The target is a CopC domain-containing protein from Alphaproteobacteria.

Target sequence: MFKTILTLLFIFYANISFSHSQLTDILPKNNIVYTKKPPKIELTFRSKVKLIKIDLNRKSGETKNIKLNLNSYKERTKKFTLPMPNITSGKYEIFWRALSPDGHIIKGKSVFEVK

Starting antibody Fv, numbered sequentially along each chain: VH: EVQLVESGGGLVQPGGSLRLSCAASGFDSNVLSDNWVRQAPGKGLEWVGEIRKRGKSITTHYAESVKGRFTISRDDSKNSLYLQMNSLKTEDTAVYYCARISLLEWDYGTLHIVFDPWGQGTTVTVSS VL: DIVMTQTPLSLSVTPGQPASISCKSSQSLEFSYAYEDINWVLQKPGQSPQRLIYEASNRFSGVPDRFSGSGSGTDFTLKISRVEAEDVGVYYCMQIESLPTFGQGTKLEIK

Structure prediction before any mutation:
């Protein structure tokens, strides 16, 4: 029983390591607390993708969804750079959704805080 | 607005074969997948399978109840989706719909994933 | 596979009264806003399914505002604020987070 549980947890951990997303970098960096507003939101992918949705959500105090503009990214690309909207101090989440080259939906989230 | 029209339904004996077609009235670059959905008499909707084609990448997926017997294909030059049904069983009796998972354009360049449009259906009856 | 469970399976409503249909998923559908991967369709008698709601809470163009969707995680609801005769039919929820799956359907009838 105990050895079986430990083995399953190890296999699960290894599988998580192999199932990493196509996203190779994100700004603002995940789990970082900033003392001033980051200037941009930037996503970098291993391959050219179509970014189809990106949401910036305030998660502390007055909750709020802040729309981000993707009109300049009609074509598939590896890198998406968006200006940071006028945000106040608080905790934020970024949710994103993209089409991989083979037509599958990929998605992820990132969190950061601005003091 | 793209419309989907199914054809090819009919009466067939168990063990027989039938090929369904779904013609689209125009081209839409926002289609993620073409799908077949069926509805047995007096029953609910059941997903049958999908085909996704992005460039040269083609993938198909099937419900377990039809895997190995049904094949989905697409002819882009005819803007048509096909369902080849082999080894038909009485439980395959249903109205067959084609339907799309598509991207719905929205403000700010955001695209939403929707299950739309739907065809009008074609009836397949498998009986001796 | 993600199993979608609807309740009730049948609903009889006096015209002008509200109706509420529940849809529960076997796995969380929450990703962004908790609503993105659920659609509602209506199948009127003798017709093909027609679109109502996408991403849990957004009405398709042409859908009356008496229809509203809500929910998060595993629990989703379709509400009709005032049922009309044209609303009769079978309502299906479905998820498209993975390979599509449908609820069993809820038949709405007028009393």
């Amino acid at each position: 029983m105990f050895k079986t549980i430990l083995t399953l947890l190890f296999i699960f951990y290894a599988n998580i390591s192999f199932s990493h997303s196509q996203l190779t970098d994100i700004l603002p960096k995940n789990n970082i607390v900033y003392t001033k507003k980051p200037p941009k939101i930037e996503l970098t992918f291993r391959s050219k993708v179509k970014l189809i949705k990106i949401d910036l959500n305030r998660k502390s105090g007055e909750t709020k969804n802040i729309k981000l503009n993707l009109n300049s990214y009609k074509e598939r690309t590896k890198k998406f750079t968006l200006p940071m909207p006028n945000i106040t101090s608080g905790k934020y989440e970024i949710f994103w959704r993209a089409l991989s080259p083979d037509g599958h939906i990929i998605k992820g989230k990132s969190v950061f805080e601005v003091k | 607005e793209v419309q989907l029209v199914e054809s090819g339904g009919g009466l067939v004996q168990p063990g027989g074969s039938l090929r369904l077609s779904c013609a689209a009235s125009g081209f839409d670059s926002n289609v993620l997948s073409d799908n077949w959905v069926r509805q047995a008499p007096g029953k609910g909707l059941e997903w049958v399978g999908e085909i996704r084609k992005r460039g040269k990448s083609i993938t198909t997926h099937y419900a377990e109840s039809v895997k190995g017997r049904f094949t989905i294909s697409r002819d882009d030059s005819k803007n048509s989706l096909y369902l080849q049904m082999n080894s038909l069983k009485t439980e395959d009796t249903a109205v067959y719909y084609c339907a799309r998972i598509s991207l719905l354009e929205w403000d700010y360049g955001t695209l939403h994933i929707v299950f739309d449009p739907w065809g009008q259906g074609t009836t397949v009856t498998v009986s001796s | 596979d993600i199993v979608m469970t609807q309740t009730p399976l049948s609903l009889s409503v006096t015209p002008g009264q509200p109706a509420s249909i529940s849809c529960k998923s076997s796995q969380s559908l929450e990703f962004s806003y908790a609503y993105e991967d659920i659609n509602w369709v209506l199948q009127k008698p003798g017709q093909s399914p027609q679109r109502l709601i996408y991403e849990a809470s957004n009405r398709f163009s042409g859908v009356p505002d008496r229809f509203s969707g809500s929910g998060s995680g595993t629990d989703f609801t379709l509400k009709i604020s005032r049922v009309e005769a044209e609303d009769v039919g079978v309502y299906y929820c479905m998820q498209i987070e993975s390979l599509p799956t449908f609820g069993q359907g809820t038949k709405l009838e007028i009393k």

All structures and binding effects described here were predicted computationally, and none was measured.

## Heavy-chain R52N+R54Y

The first variant combined R52N+R54Y in CDR-H2 and left predicted binding essentially unchanged. Heavy-chain Arg52 had hydrogen-bonded to the backbone of target Gly103, whereas Asn52 found no lasting partner. Tyr54 still lay against target Asp102 and Gly103, but lacked Arg54's contact with Leu99 and its like-charge approach to Arg76. The pose shifted, and the starting design remained the parent.

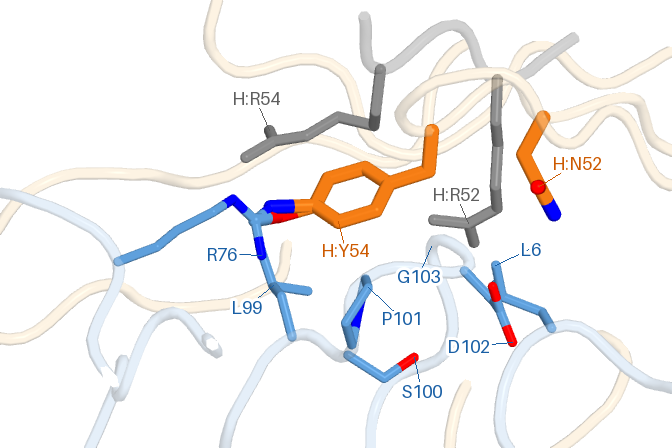
Heavy-chain R52N+R54Y near target Arg76, Leu99, Asp102 and Gly103, with old side chains in gray, new ones in orange and target residues in blue. These views use one predicted model apiece and draw its polar contacts as dashes; some don't hold up in repeat predictions, and the text doesn't count them.

## Light-chain D37K

With D37K in CDR-L1, predicted binding was sharply reduced. Light-chain Asp37 had formed a salt bridge with target Arg97, and the lysine variant could not be placed reliably on the target. Reversing the charge probably turned an attraction into a repulsion. Asp37 stayed.

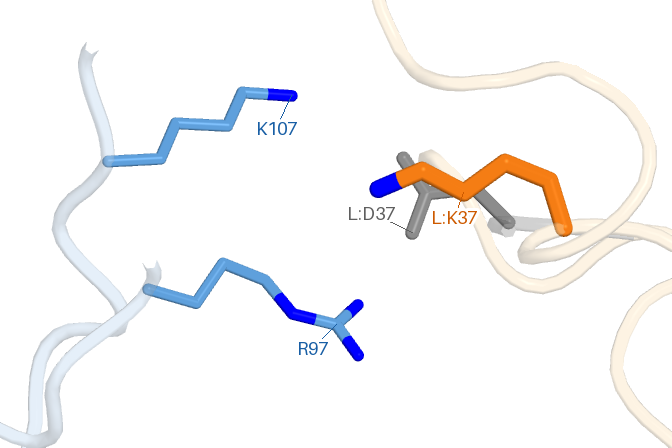
Light-chain D37K with target Arg97 and Lys107.

## Heavy-chain R52Q

R52Q gave neither a better nor a poorer predicted binder, so the parent was kept. Like asparagine, glutamine lost the hydrogen bond to target Gly103 and made no stable contact in its place, and the pose again moved. That bond appeared to be dispensable.

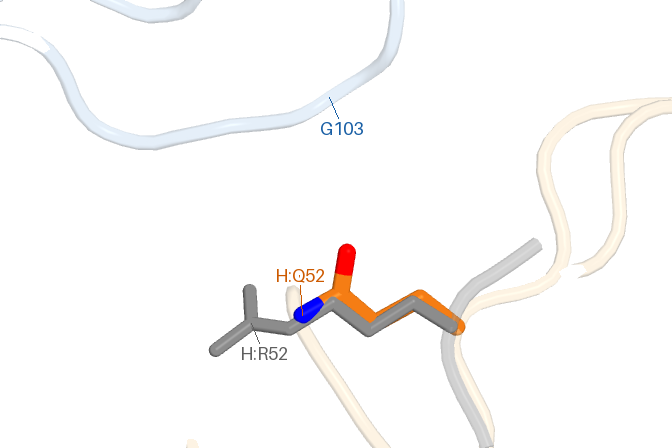
Heavy-chain R52Q near target Gly103, with the old binder overlaid on the new pose.

## Heavy-chain L103V

The CDR-H3 substitution L103V produced a far poorer predicted binder and was dropped. Heavy-chain Leu103 had only grazed target Ile52, yet with valine no dependable binding pose emerged. So slight a contact does not explain the loss. One possibility is that the shorter, beta-branched side chain disturbed the shape of the loop.

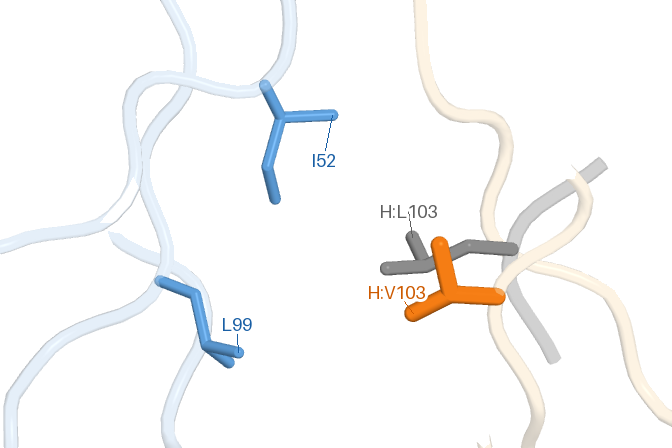
Heavy-chain L103V with target Ile52 and Leu99.

## Heavy-chain T110Q

The modelled interface improved with T110Q, also in CDR-H3. Heavy-chain Thr110 had simply rested against target Lys53. Gln110 kept that contact, reached target Leu70, and hydrogen-bonded to Asp55 and to the backbone of Ile54 and Leu68.

Glutamine is longer than threonine, and its amide both donates and accepts hydrogen bonds, which probably let it satisfy polar groups that had been out of reach. The gain came even though heavy-chain Ser57 and Tyr108 lost touch with target Asp102 and Asn69, respectively. This variant became the parent.

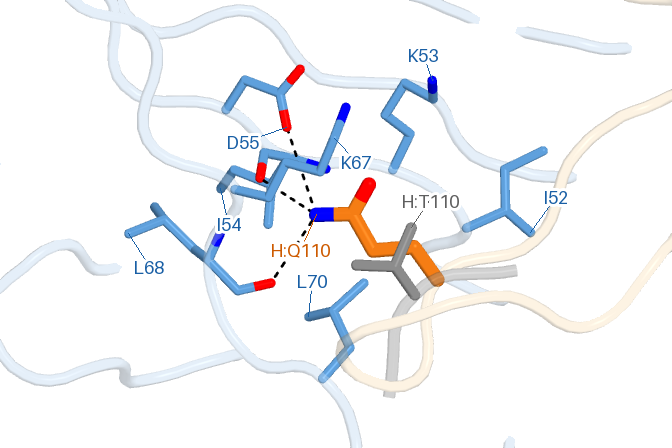
Heavy-chain T110Q among target Lys53, Ile54, Asp55, Leu68 and Leu70.

## Light-chain E36N

Predicted binding was unchanged by E36N in CDR-L1, which was not adopted. Light-chain Glu36 had paired with target Arg97 in the starting design, but in the current parent it had no persistent contact. Asn36 had none either, so there was apparently little to lose or gain.

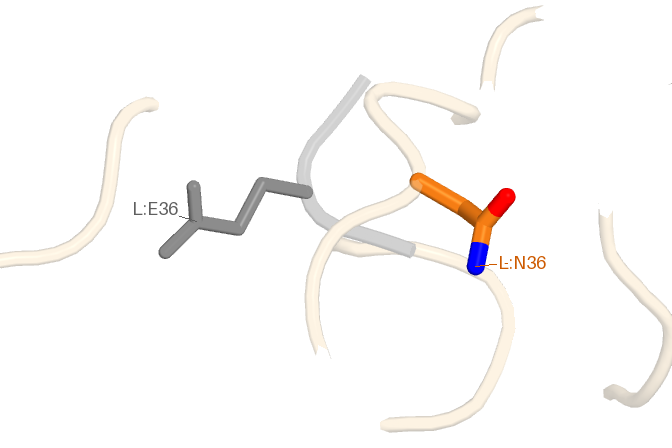
Light-chain E36N, with the old binder overlaid on the new pose and no target residue close enough to draw.

## Light-chain A34Q

A34Q, in the same loop, made no appreciable difference to predicted binding. Neither alanine nor the longer glutamine engaged the target consistently, suggesting that extra reach helps only when a partner is available. The parent kept light-chain Ala34.

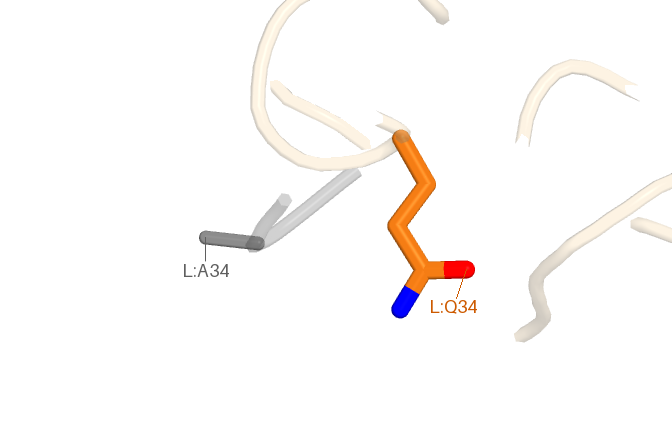
Light-chain A34Q, with the old binder superimposed on the new pose and no target residue within drawing range.

## Heavy-chain Q110S

The modelled interface deteriorated with Q110S. Serine merely brushed target Ile52 and Lys53, and the hydrogen bonds to Ile54, Asp55 and Leu68 disappeared. Heavy-chain Tyr108 regained its contact with target Asn69, but this did not make up the difference. Both serine and threonine fell short of glutamine, so a small hydroxyl side chain seemed insufficient here. Gln110 was retained.

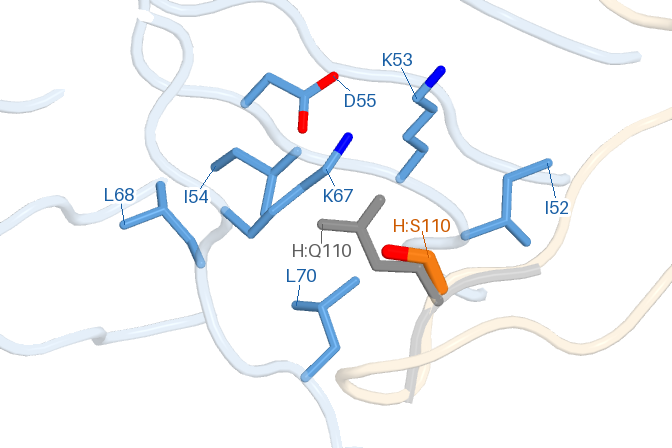
Heavy-chain Q110S among target Ile52, Lys53, Ile54, Asp55 and Leu68.

## Light-chain E36L

The E36L variant was about as good a predicted binder as the parent, which stayed in place. Leucine offered a hydrophobic surface instead of a charge, but like the glutamate it held no regular contact with the target in this variant.

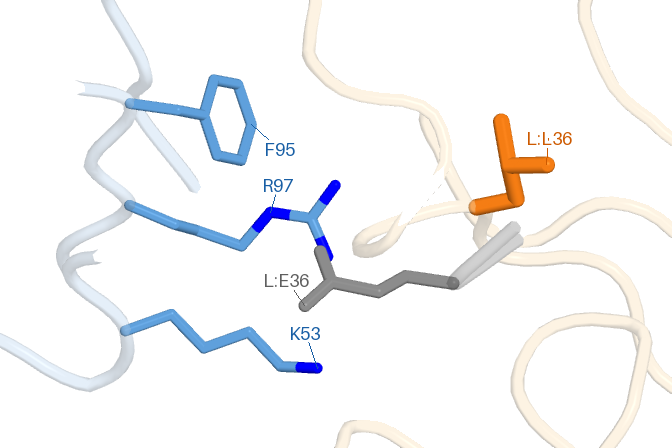
Light-chain E36L with target Lys53, Phe95 and Arg97.

## Light-chain E30D+E36L

Combining E30D+E36L gave a better predicted binder. Neither light-chain glutamate had been stably engaged in the parent. In a shifted pose, Asp30 formed a salt bridge with target Lys109, while Leu36 settled against target Lys53, Phe95 and Arg97. An aromatic ring and the aliphatic stems of lysine and arginine make plausible neighbors for leucine. Elsewhere, light-chain Tyr33 gained a hydrogen bond to target Asn57, and heavy-chain Leu32 and Arg54 met target Ile105 and Leu99, respectively.

Since E36L alone had been neutral, the gain seemed to require Asp30. E30D was never tried alone, however, so it may have worked either independently or together with the leucine. Both substitutions were carried forward.

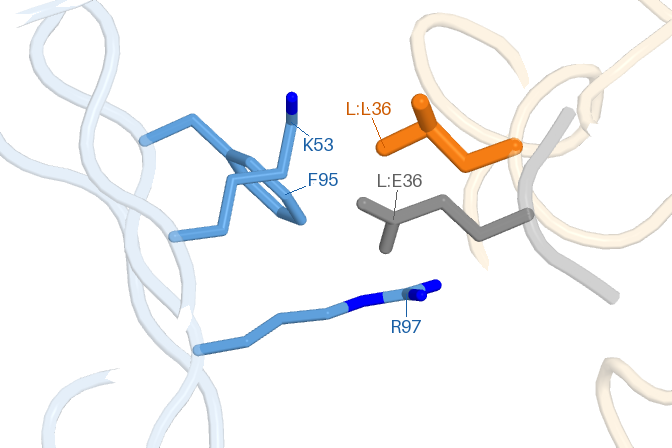
The light-chain E36L substitution of this pair, beside target Lys53, Phe95 and Arg97.

## Heavy-chain R54Y

Tried on its own, R54Y left predicted binding level with the parent and was set aside. Tyrosine preserved the arginine's contacts with target Leu99, Asp102 and Gly103, added Pro101, and lay against Arg76 without a like charge. The contacts looked more favorable, and they do not explain why no benefit followed.

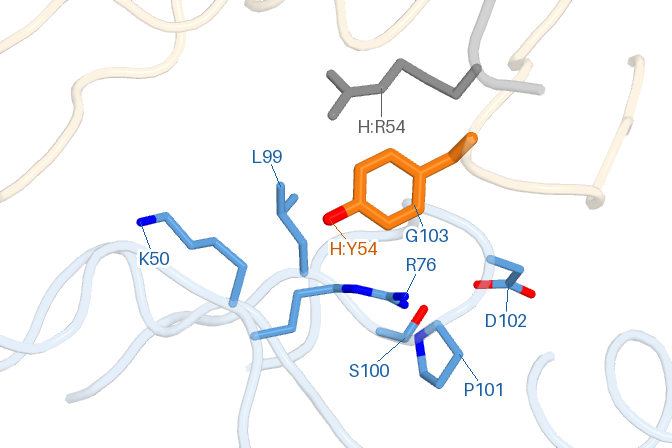
Heavy-chain R54Y with target Arg76, Leu99, Pro101, Asp102 and Gly103.

## Heavy-chain W106D

Predicted binding was improved by W106D in CDR-H3. Heavy-chain Trp106 had made no sustained contact, whereas Asp106 formed a salt bridge with target Lys67. A small acidic group probably suited this lysine-rich surface better than a bulky, unengaged ring.

Nearby, the backbone of heavy-chain Asp107 gained a hydrogen bond to target Asn71, and heavy-chain Tyr108 returned to target Asn69. Heavy-chain Arg54 left target Arg76 and Leu99 for His104, while heavy-chain Leu32 lost target Ile105. This variant became the parent.

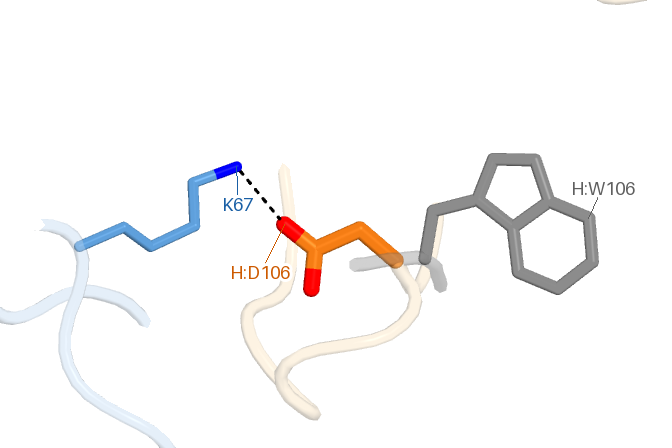
Heavy-chain W106D with target Lys67.

## Heavy-chain R54F

With R54F, predicted binding stayed about the same, and Arg54 was kept. Phenylalanine exchanged the arginine's contact with target His104 for contacts with Leu99, Asp102 and Gly103. Together with the tyrosine result, this suggested a tolerant position where an aromatic ring offered no net advantage.

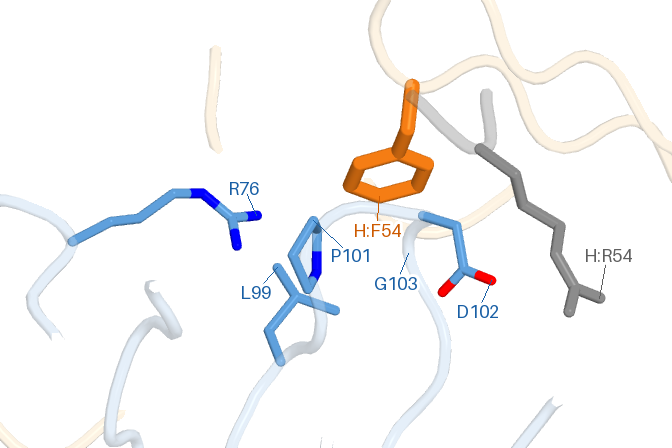
Heavy-chain R54F near target Leu99, Asp102 and Gly103, with the old binder overlaid on the new pose.

## Heavy-chain H112D + light-chain L36A

Heavy-chain H112D + light-chain L36A reduced predicted binding, and neither was kept. Heavy-chain His112 had only skimmed target Lys67, and Asp112 gained a salt bridge with target Lys53. Light-chain Ala36, however, lost the leucine's packing against target Lys53, Phe95 and Arg97. Light-chain Asp30 and Tyr33 also lost their bonds to target Lys109 and Asn57, although light-chain Phe31 picked up contacts with target Phe95, Lys107 and Gly108.

A loosened CDR-L1 may have outweighed the new salt bridge, but the substitutions were not tested separately, so either could have been responsible.

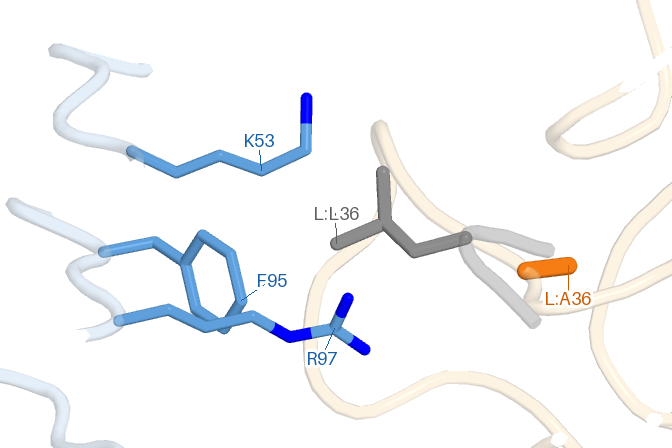
The light-chain L36A substitution of this pair, with target Lys53, Phe95 and Arg97.

## The resulting design

The best design carried heavy-chain W106D+T110Q and light-chain E30D+E36L. It was a far better predicted binder than the starting antibody, and its interface was modelled with confidence.

Final sequence: VH: EVQLVESGGGLVQPGGSLRLSCAASGFDSNVLSDNWVRQAPGKGLEWVGEIRKRGKSITTHYAESVKGRFTISRDDSKNSLYLQMNSLKTEDTAVYYCARISLLEDDYGQLHIVFDPWGQGTTVTVSS VL: DIVMTQTPLSLSVTPGQPASISCKSSQSLDFSYAYLDINWVLQKPGQSPQRLIYEASNRFSGVPDRFSGSGSGTDFTLKISRVEAEDVGVYYCMQIESLPTFGQGTKLEIK

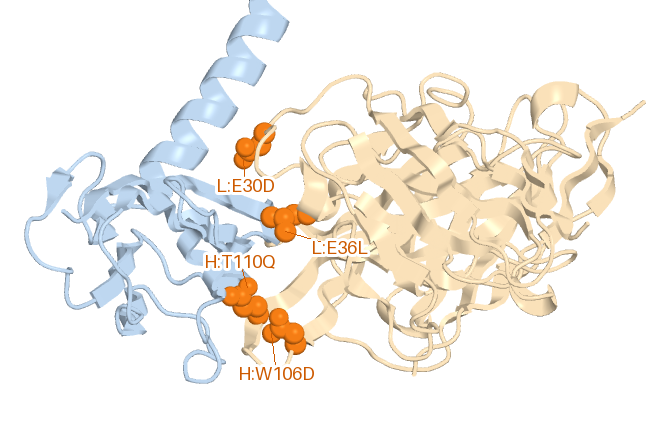
The whole final complex, with the target in pale blue, the binder in pale orange and side chains that differ from the start as orange spheres.

## What this target wants from a binder

The predictions favored an interface carried by CDR-H3 and CDR-L1. In the heavy chain, position 110 did best with glutamine's long, hydrogen-bonding side chain. Around it, Tyr108 and Leu111 paired backbone to backbone with target Leu70 and Ile52.

They also favored acidic side chains facing the target's basic ones: heavy-chain Glu105 and Asp106 opposite target Lys74 and Lys67, and light-chain Asp30 and Asp37 opposite target Lys109 and Arg97. With Asp30 present, light-chain Leu36 and Tyr33 supplied hydrophobic and aromatic packing around target Phe95.

The changes to avoid were a positive charge at light-chain 37, a short side chain at heavy-chain 110, valine in place of heavy-chain Leu103, and the pairing of heavy-chain Asp112 with light-chain Ala36. The substitutions tried at heavy-chain 52 and 54 and light-chain 34 made little difference to predicted binding.